The target is the bacterial small ribosomal subunit protein uS17.

Target sequence: MSKIMSDTTNPEATPERNLRKSREGVVVSNKMNKTIVIAIVERIRHQKYEKFITRTKKLYAHDETNSAQIGDRVRVMETRPLSKLKRWRVIEILERAK

Starting antibody Fv, numbered sequentially along each chain: VH: QVQLQESGPGLVKPSETLSLTCTVSGGSISGSLYYWGWIRQPPGKGLEWIGSIFYSGRTYYNPSLKSRVTISVDTSKNQFSLKMNSMTAADTAVYYCARILSIYDPRFGRILFAYVDYWGQGTLVTVSS VL: QSALTQPPSVSGAPGQRVAISCTGSSAILNDDSFVHWYQQLPRTAPKLLIYGDSQRASGVPDRFSGSQSGTSASLVITGLQPEDEADYFCQSLEDSLQALVFGTGTKVTVL

The two are predicted to dock like this:
């Protein structure tokens, strides 16, 4: 059976799952229990000059199984705040570090 | 345990080229998480990153030094090297080789995170006639 | 001149707390930056102390701690010991230039 059935039976679940953002990034720290730090790349359109600027953003994500390792590429999904900084959850390890 | 050892001349004449080699032991220079760098420190002063190289040959240089710096790698000898042209008295410094842990995103061709996890012992290079 | 500024020196008696600041422009140091710290004992090579803002390197005592917020980062030494007398450097990556930048350095003196 699907491991996602809990979402449909929990009345406390977020009302609009479609509104949750997802991001892809690379793990830069995994030394905290069930918490990783990832770096993502964003391309931002400069409103005044019609060109893109690339920058690195830092995100804190929950890793329930402590399975993400430094250098792994992961997908995270926005979640309700789990702490001051932790607003993301690891949903997939896309590529292990070589 | 990885160890880094600088080698090369300690005295260089003004206008000439500095050539240093770093020998890596206790680990392979070939690996996806590490760049290999050169960092210098003038006597009594701070640290200045010169440049870094990935084992495949990709290089990154300090913009202020780029015009006179070449870093190369020889994976068969487990070594990497620094050449710096047109040396002046201002280039007198201790030169360190370094292993730099670097998180790289190949989709964007960018280093996202980097720090030096091992330093060589350093070699003093004096520029004097 | 370096783009990461530190006080030239700080001092404290044994057992006291000292803090070392590291500041820069928002182009180099911001909420999405990572700051690392190195200790350099007299006449030795630098050694990694803190990486990723707050993570201690292997073998580093827990009296060393780091933090980063906005355009500022801080290294704190509690319970200052005579062997902590050294130079300390912060370091970050300037994202736009893909260049490593070191701070100006701070000498810690134990009184």
């Amino acid at each position: 059976m699907s491991k996602i059935m809990s979402d449909t039976t929990n009345p406390e679940a977020t009302p609009e799952r479609n509104l949750r953002k997802s991001r892809e990034g690379v793990v830069v720290s995994n030394k905290m229990n069930k918490t990783i730090v990832i770096a993502i790349v964003e391309r931002i359109r400069h409103q005044k000059y019609e060109k893109f600027i690339t920058r690195t953003k830092k995100l804190y994500a929950h890793d329930e199984t402590n399975s993400a390792q430094i250098g792994d590429r992961v997908r995270v999904m926005e979640t309700r705040p789990l702490s001051k900084l932790k607003r993301w959850r690891v949903i997939e390890i896309l590529e292990r570090a070589k | 345990q990885v160890q880094l050892q600088e080698s090369g001349p300690g005295l260089v004449k003004p206008s000439e080229t500095l050539s240093l080699t770093c020998t890596v032991s206790g680990g392979s220079i070939s690996g996806s998480l590490y760049y290999w760098g050169w960092i210098r420190q003038p006597p009594g002063k701070g640290l200045e990153w010169i440049g870094s190289i990935f084992y495949s040959g990709r290089t990154y240089y300090n913009p202020s030094l780029k015009s006179r710096v070449t870093i190369s790698v020889d994976t068969s000898k487990n070594q990497f090297s620094l050449k710096m042209n047109s040396m002046t008295a201002a280039d007198t410094a201790v030169y360190y080789c370094a292993r730099i842990l670097s998180i790289y995103d190949p989709r964007f061709g960018r280093i996202l995170f980097a720090y030096v996890d091992y330093w060589g012992q350093g070699t003093l290079v004096t520029v004097s006639s | 001149q370096s783009a990461l500024t530190q006080p030239p020196s700080v001092s404290g008696a044994p057992g006291q707390r000292v803090a070392i600041s590291c500041t820069g422009s928002s182009a180099i140091l911001n909420d999405d930056s990572f700051v690392h710290w190195y200790q350099q004992l007299p006449r030795t090579a630098p050694k990694l102390l803190i990486y990723g803002d707050s993570q201690r390197a292997s073998g580093v005592p827990d009296r060393f701690s780091g933090s980063q917020s906005g355009t500022s980062a801080s290294l704190v030494i509690t319970g200052l010991q005579p062997e902590d007398e050294a130079d300390y450097f912060c370091q970050s990556l300037e994202d736009s230039l893909q260049a490593l930048v070191f701070g100006t350095g701070t000498k810690v003196t134990v009184l």

Every structure and effect described here was predicted, and none comes from a binding measurement.

## Step 1: Two CDR3 loops

The first variant was heavy I103→S + heavy R107→Y + light D95→H. Heavy I103 lay against target V26 and V28, heavy R107 formed a salt bridge with target E24, and light D95 hydrogen-bonded to target T56.

With these mutations, predicted binding got far worse. No reliable pose emerged, perhaps because hydrophobic, charged and polar contacts were all disturbed at once.

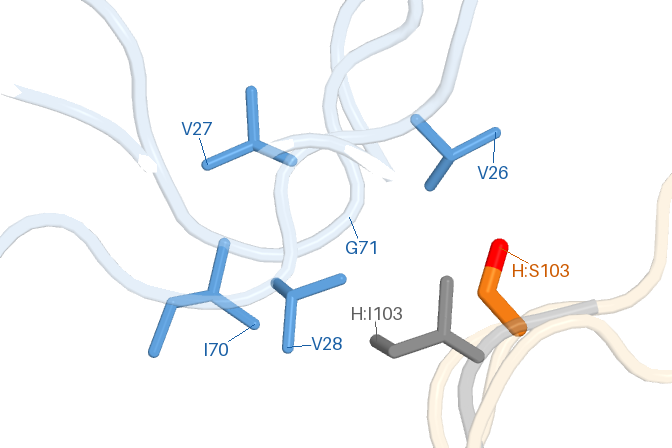
Heavy I103→S near target V26 and V28, with the old side chain gray, the new one orange and target residues blue. These views use one predicted model apiece and draw its polar contacts as dashes; only those that persist from model to model count as bonds in the text.

## Step 2: Facing the valines

In heavy I103→E + heavy F108→G, the isoleucine had covered target V26 and V28, and the phenylalanine target V41.

Once these were in the sequence, expected affinity was much lower, and the binder could not be placed with confidence. Valines offer a glutamate no partner, and glycine has no side chain to cover them, so either could have been responsible.

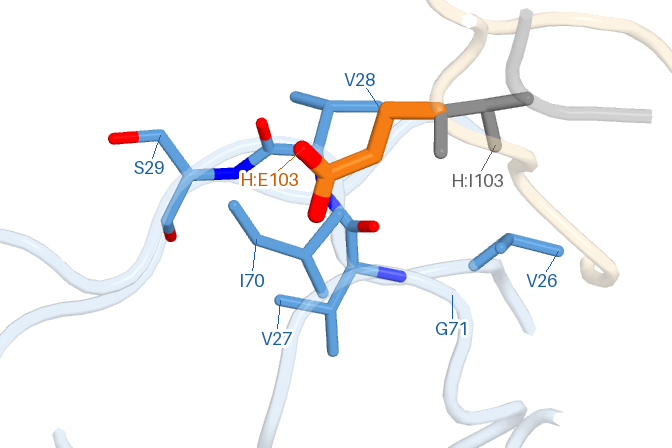
Heavy I103→E near target V26 and V28, overlaid on the earlier pose.

## Step 3: A proline and a tryptophan

Heavy R107→P + light F34→W replaced the arginine paired with target E24 and a ring nestled among target V28, V37 and K58.

This variant likely ranked far below the current lead, still the starting design, and its pose was uncertain. Proline cannot make the salt bridge and constrains the backbone, while tryptophan may have been too bulky.

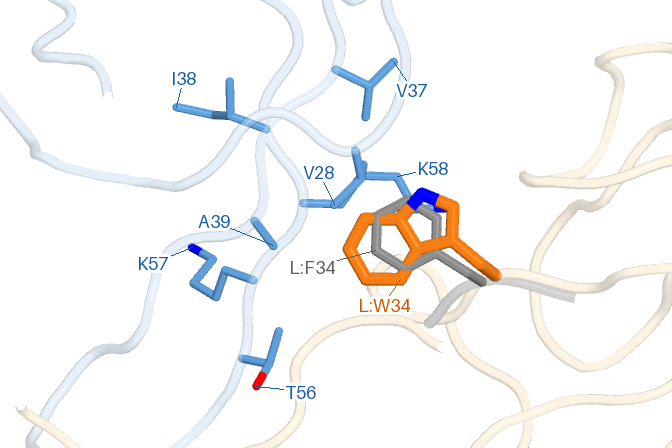
Light F34→W beside target V28, V37 and K58.

## Step 4: Light CDR1 and CDR2

Next came light S33→L + light Q55→E. The serine's backbone hydrogen-bonded to target K58, and the glutamine only grazed target S29, K31 and M32.

Engagement with the target likely faded. Light L33 kept the backbone bond, and light E55 settled against target S29 and K31, hydrogen-bonding to S29. Heavy S32 lost its bond to the target K98 backbone, but the contacts did not clearly explain the decline.

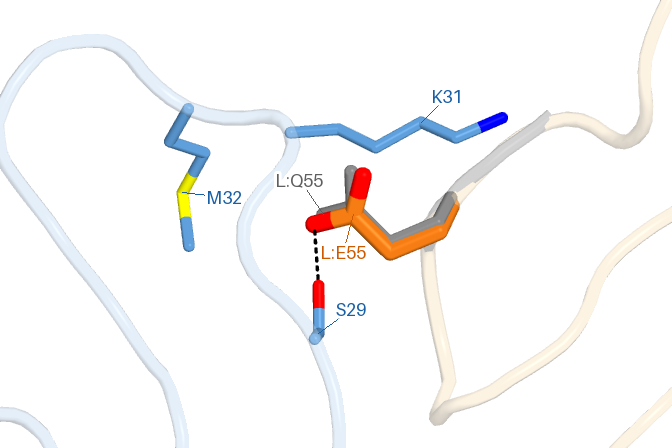
Light Q55→E near target S29, K31 and M32, with the old binder overlaid on the new pose.

## Step 5: Heavy CDR3 and the light framework

This step combined heavy P106→K + heavy L112→V + light Y51→W. The proline had no steady target contact, the leucine touched target A39, V41 and T56, and the tyrosine brushed target K31.

Predicted binding got better, and the variant became the current lead. Heavy K106 formed a salt bridge with target E95, and the larger ring of light W51 rested on target S29 and K31. Heavy V112 kept target A39 and T56 but left V41, which heavy D105 now touched. The added charge pair and ring contact plausibly outweighed the loss of heavy S32's bond to target K98, though no mutation was tested alone.

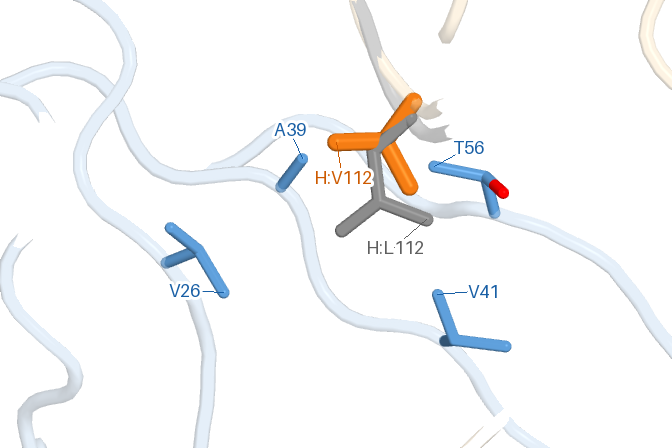
Heavy L112→V near target A39, V41 and T56.

## Step 6: A threonine and a leucine

Heavy I103→T + light Q55→L altered the contact with target V26 and V28, along with a glutamine that now leaned on target K31.

Expected affinity was far lower, with no dependable pose. Threonine branches like isoleucine but is smaller and more polar, which may have suited the valines poorly. The leucine could also have contributed.

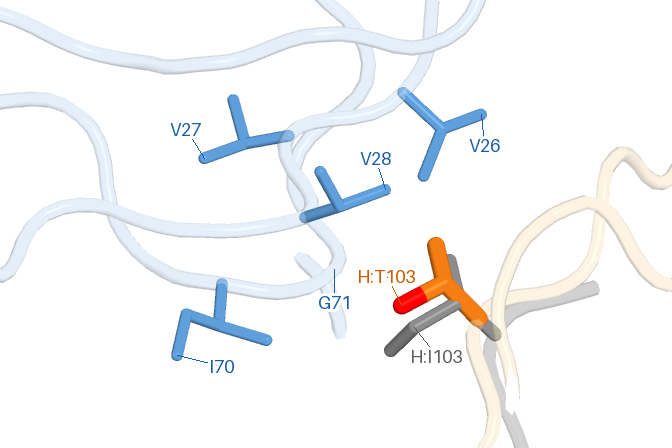
Heavy I103→T near target V26 and V28.

## Step 7: Around two target lysines

The mutations were heavy S32→D + light S33→Y + light D53→Q. Heavy S32 skimmed target K98, while target K58 had a hydrogen bond with the light S33 backbone and a salt bridge with light D53.

The binder likely ranked below the current lead. Heavy D32 gained contact with target K98, but light Y33 only brushed target T56 and K58. Light Q53 offered K58 a neutral hydrogen bond in place of the salt bridge, and light Q68 lost its bond to that lysine. The thinner network around K58 was a plausible cause.

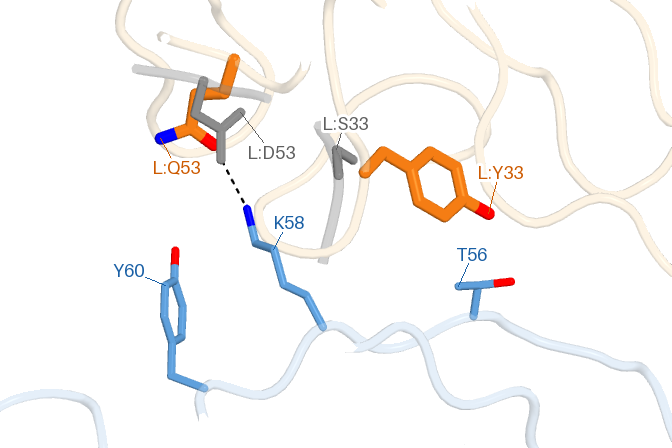
Light D53→Q + light S33→Y near target T56, K58 and Y60.

## Step 8: The light-chain aspartates

Light D32→Y + light D53→W + light D95→F swapped acids for aromatics. Light D32 had touched target K57 and bonded to the K58 backbone, light D53 paired with target K58, and light D95 bonded to target T56.

Predicted engagement fell sharply, leaving no trustworthy pose. This lysine-rich stretch probably preferred compact, negatively charged partners to bulky rings.

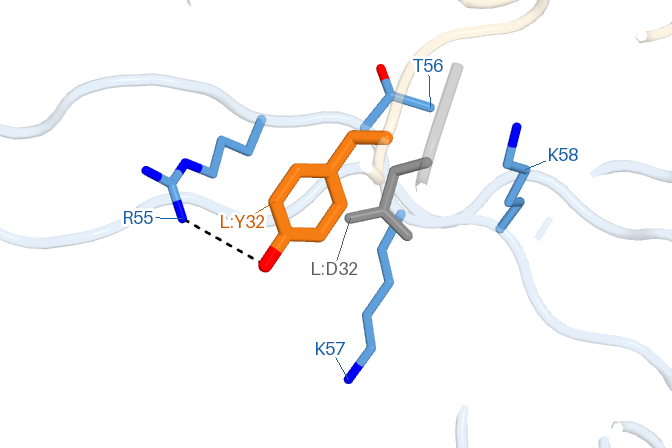
Light D32→Y beside target T56, K57 and K58.

## Step 9: The aromatic rings

In heavy Y104→I + heavy F113→P + light F34→I, the tyrosine had only glancing contact with target V26. Both phenylalanines met target V28, and light F34 also reached target V37 and K58.

Modelled binding got much worse, and the pose was unresolved. Smaller side chains may have left V28 poorly covered, or the proline may have bent heavy CDR3.

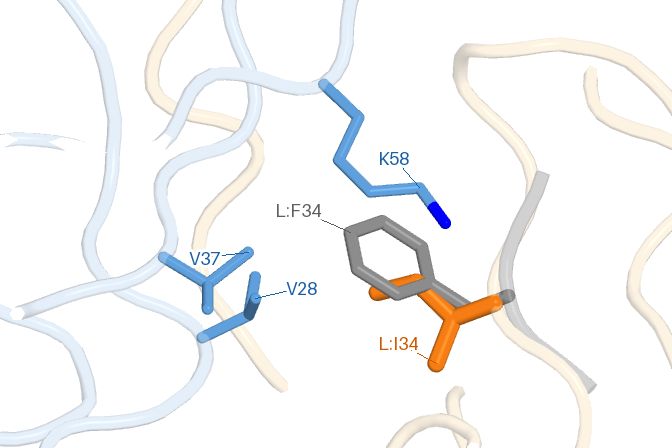
Light F34→I near target V28, V37 and K58, overlaid on the earlier pose.

## Step 10: Along heavy CDR3

Heavy Y104→F + heavy D105→G + heavy F113→S changed a tyrosine skimming target V26, an aspartate that touched target V26 and V41 and formed a salt bridge with R73, and a ring over target V28.

Once these were in place, expected affinity was far lower, with no convincing pose. Losing the charge pair or the ring seemed a likelier cause than losing tyrosine's hydroxyl.

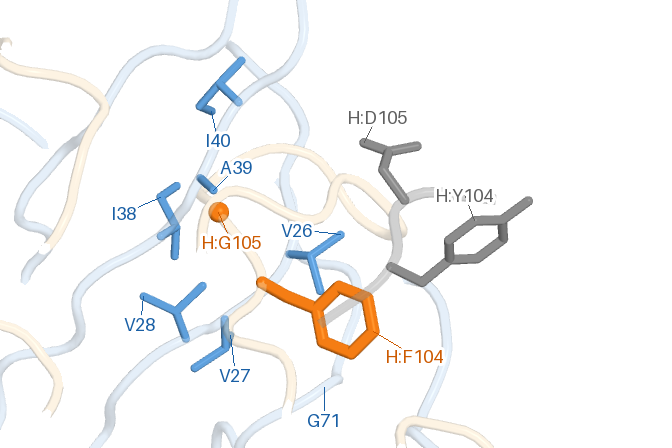
Heavy Y104→F + heavy D105→G near target V26, V28 and A39, overlaid on the earlier pose.

## Step 11: Where the chains meet

Heavy F113→Y + light D32→M + light F34→W changed both rings at target V28 and the aspartate beside target K57 and K58.

The variant likely ranked far below the current lead and could not be reliably positioned. Larger rings may have crowded V28, and methionine lacks aspartate's charge. As in step 3, the tryptophan's own effect could not be separated.

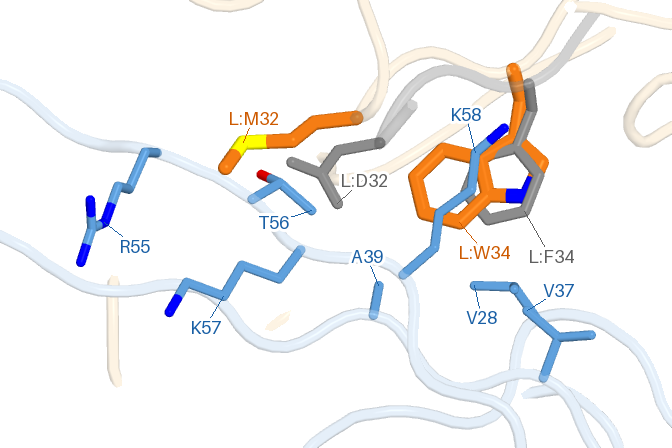
Light F34→W + light D32→M near target V28, V37, K57 and K58.

## Step 12: An arginine and a lysine

In heavy S32→R + heavy R110→K, the serine had scarcely reached target K98, and the arginine lay against target T54.

Engagement likely intensified, and this became the current lead. Heavy R32 rested on target A97 and hydrogen-bonded to its backbone, while heavy K110 touched target V41 and hydrogen-bonded to T54. Both side chains pair a long nonpolar stem with a hydrogen-bond donor, which may have suited these spots, although the credit could not be divided.

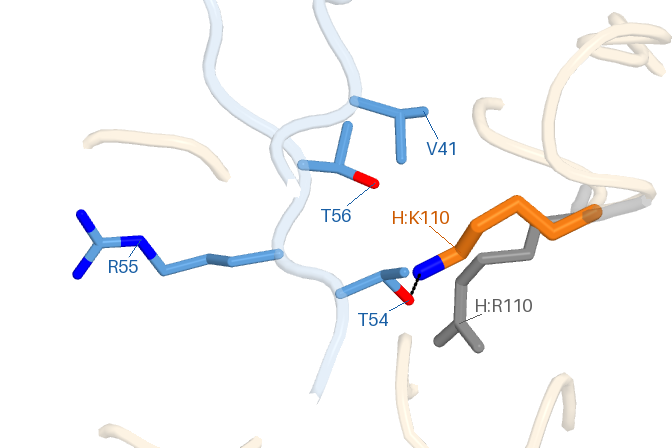
Heavy R110→K near target V41 and T54.

## Step 13: Side-chain shape

Heavy I103→L + heavy F108→T revisited the residues covering target V26 and V28, and target V41, respectively.

Predicted binding got far worse. Heavy L103 still met both valines, but heavy T108 hardly reached target V41, and heavy D105 lost touch with target V26. The missing ring was a reasonable suspect, though leucine's different branching could also have shifted the loop.

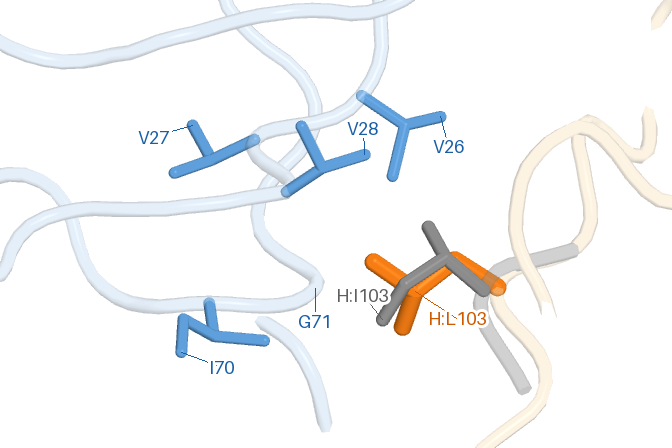
Heavy I103→L near target V26 and V28.

## Step 14: Charges in heavy CDR3

Heavy I103→E + heavy D105→F + heavy R107→E replaced the isoleucine over target V26 and V28, the aspartate paired with target R73, and an arginine that paired with target E24 while lying near R73's like charge.

Expected affinity was much lower, and no credible pose appeared. Any relief from repulsion near R73 was probably outweighed by removing the salt bridges and putting acids beside E24 and the valines.

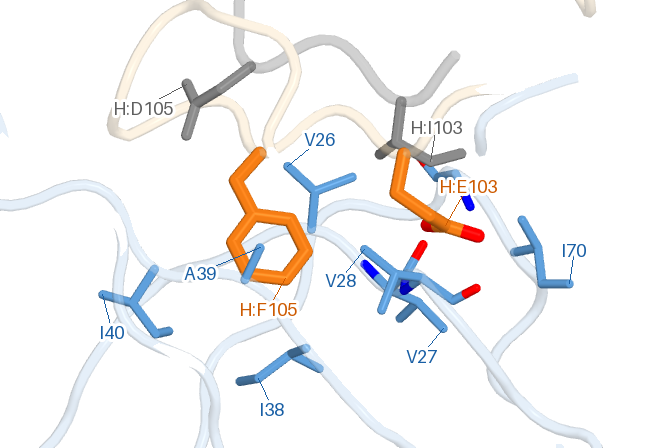
Heavy I103→E + heavy D105→F near target V26, V28 and A39, overlaid on the earlier pose.

## Step 15: Mutations in both chains

In heavy Y104→V + heavy F113→M + light S33→W, the tyrosine had grazed target V26, the phenylalanine covered target V28, and the serine's backbone bonded to target K58.

The binder likely ranked below the current lead. Heavy V104 and heavy M113 kept similar contacts, and heavy I103 gained target I70. Light W33 retained the backbone bond and leaned on target T56, but light D95 lost its bonds to T56, as did light Q68 with target K58. The bulky ring may have displaced these polar partners.

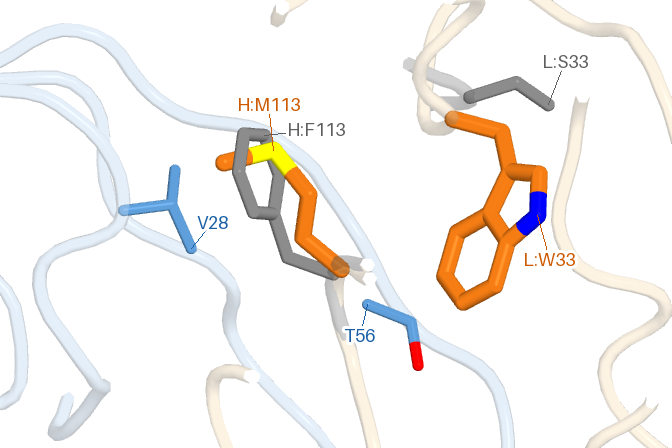
Light S33→W + heavy F113→M near target T56 and V28.

## What this target wants

The best design came from step 12 and carried heavy S32→R + heavy P106→K + heavy R110→K + heavy L112→V + light Y51→W. It was predicted to bind far better than the start, with moderate confidence in its interface.

Final sequence: VH: QVQLQESGPGLVKPSETLSLTCTVSGGSISGRLYYWGWIRQPPGKGLEWIGSIFYSGRTYYNPSLKSRVTISVDTSKNQFSLKMNSMTAADTAVYYCARILSIYDKRFGKIVFAYVDYWGQGTLVTVSS VL: QSALTQPPSVSGAPGQRVAISCTGSSAILNDDSFVHWYQQLPRTAPKLLIWGDSQRASGVPDRFSGSQSGTSASLVITGLQPEDEADYFCQSLEDSLQALVFGTGTKVTVL

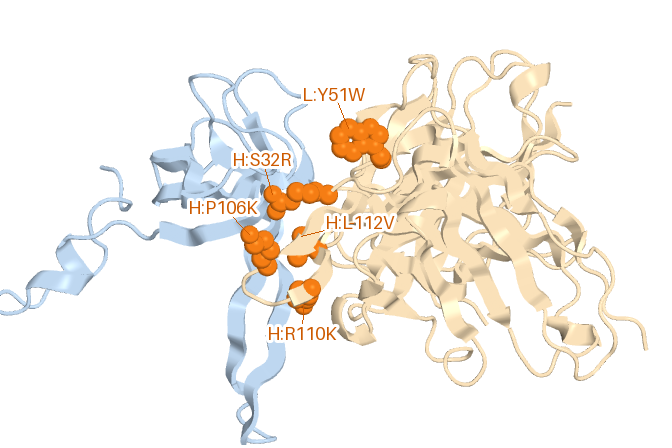
The final complex, with the target pale blue, the binder pale orange and side chains that differ from the start shown as orange spheres.

Mutations always came in groups, so preferences at single positions are inferences. The predictions favored hydrophobic cover for target V26, V28, V37 and V41, supplied by isoleucine at heavy 103 and phenylalanines at heavy 108, heavy 113 and light 34. Every variant that altered one of these ranked lower, even when the replacement was similar.

Around that core, they favored complementary charges: heavy D105, K106 and R107 opposite target R73, E95 and E24, respectively. Target T56 to K58 suited compact polar partners, namely light D32, S33, D53, Q68 and D95. The predicted gains came with long hydrogen-bond donors at heavy 32 and 110, lysine at heavy 106, valine at heavy 112 and tryptophan at light 51, beside target S29 and K31.

The predictions argued against polar or tiny replacements over the valines, resizing the light F34 ring, adding bulk at light 33, and giving up the salt bridges or the aspartates along the lysine-rich strand.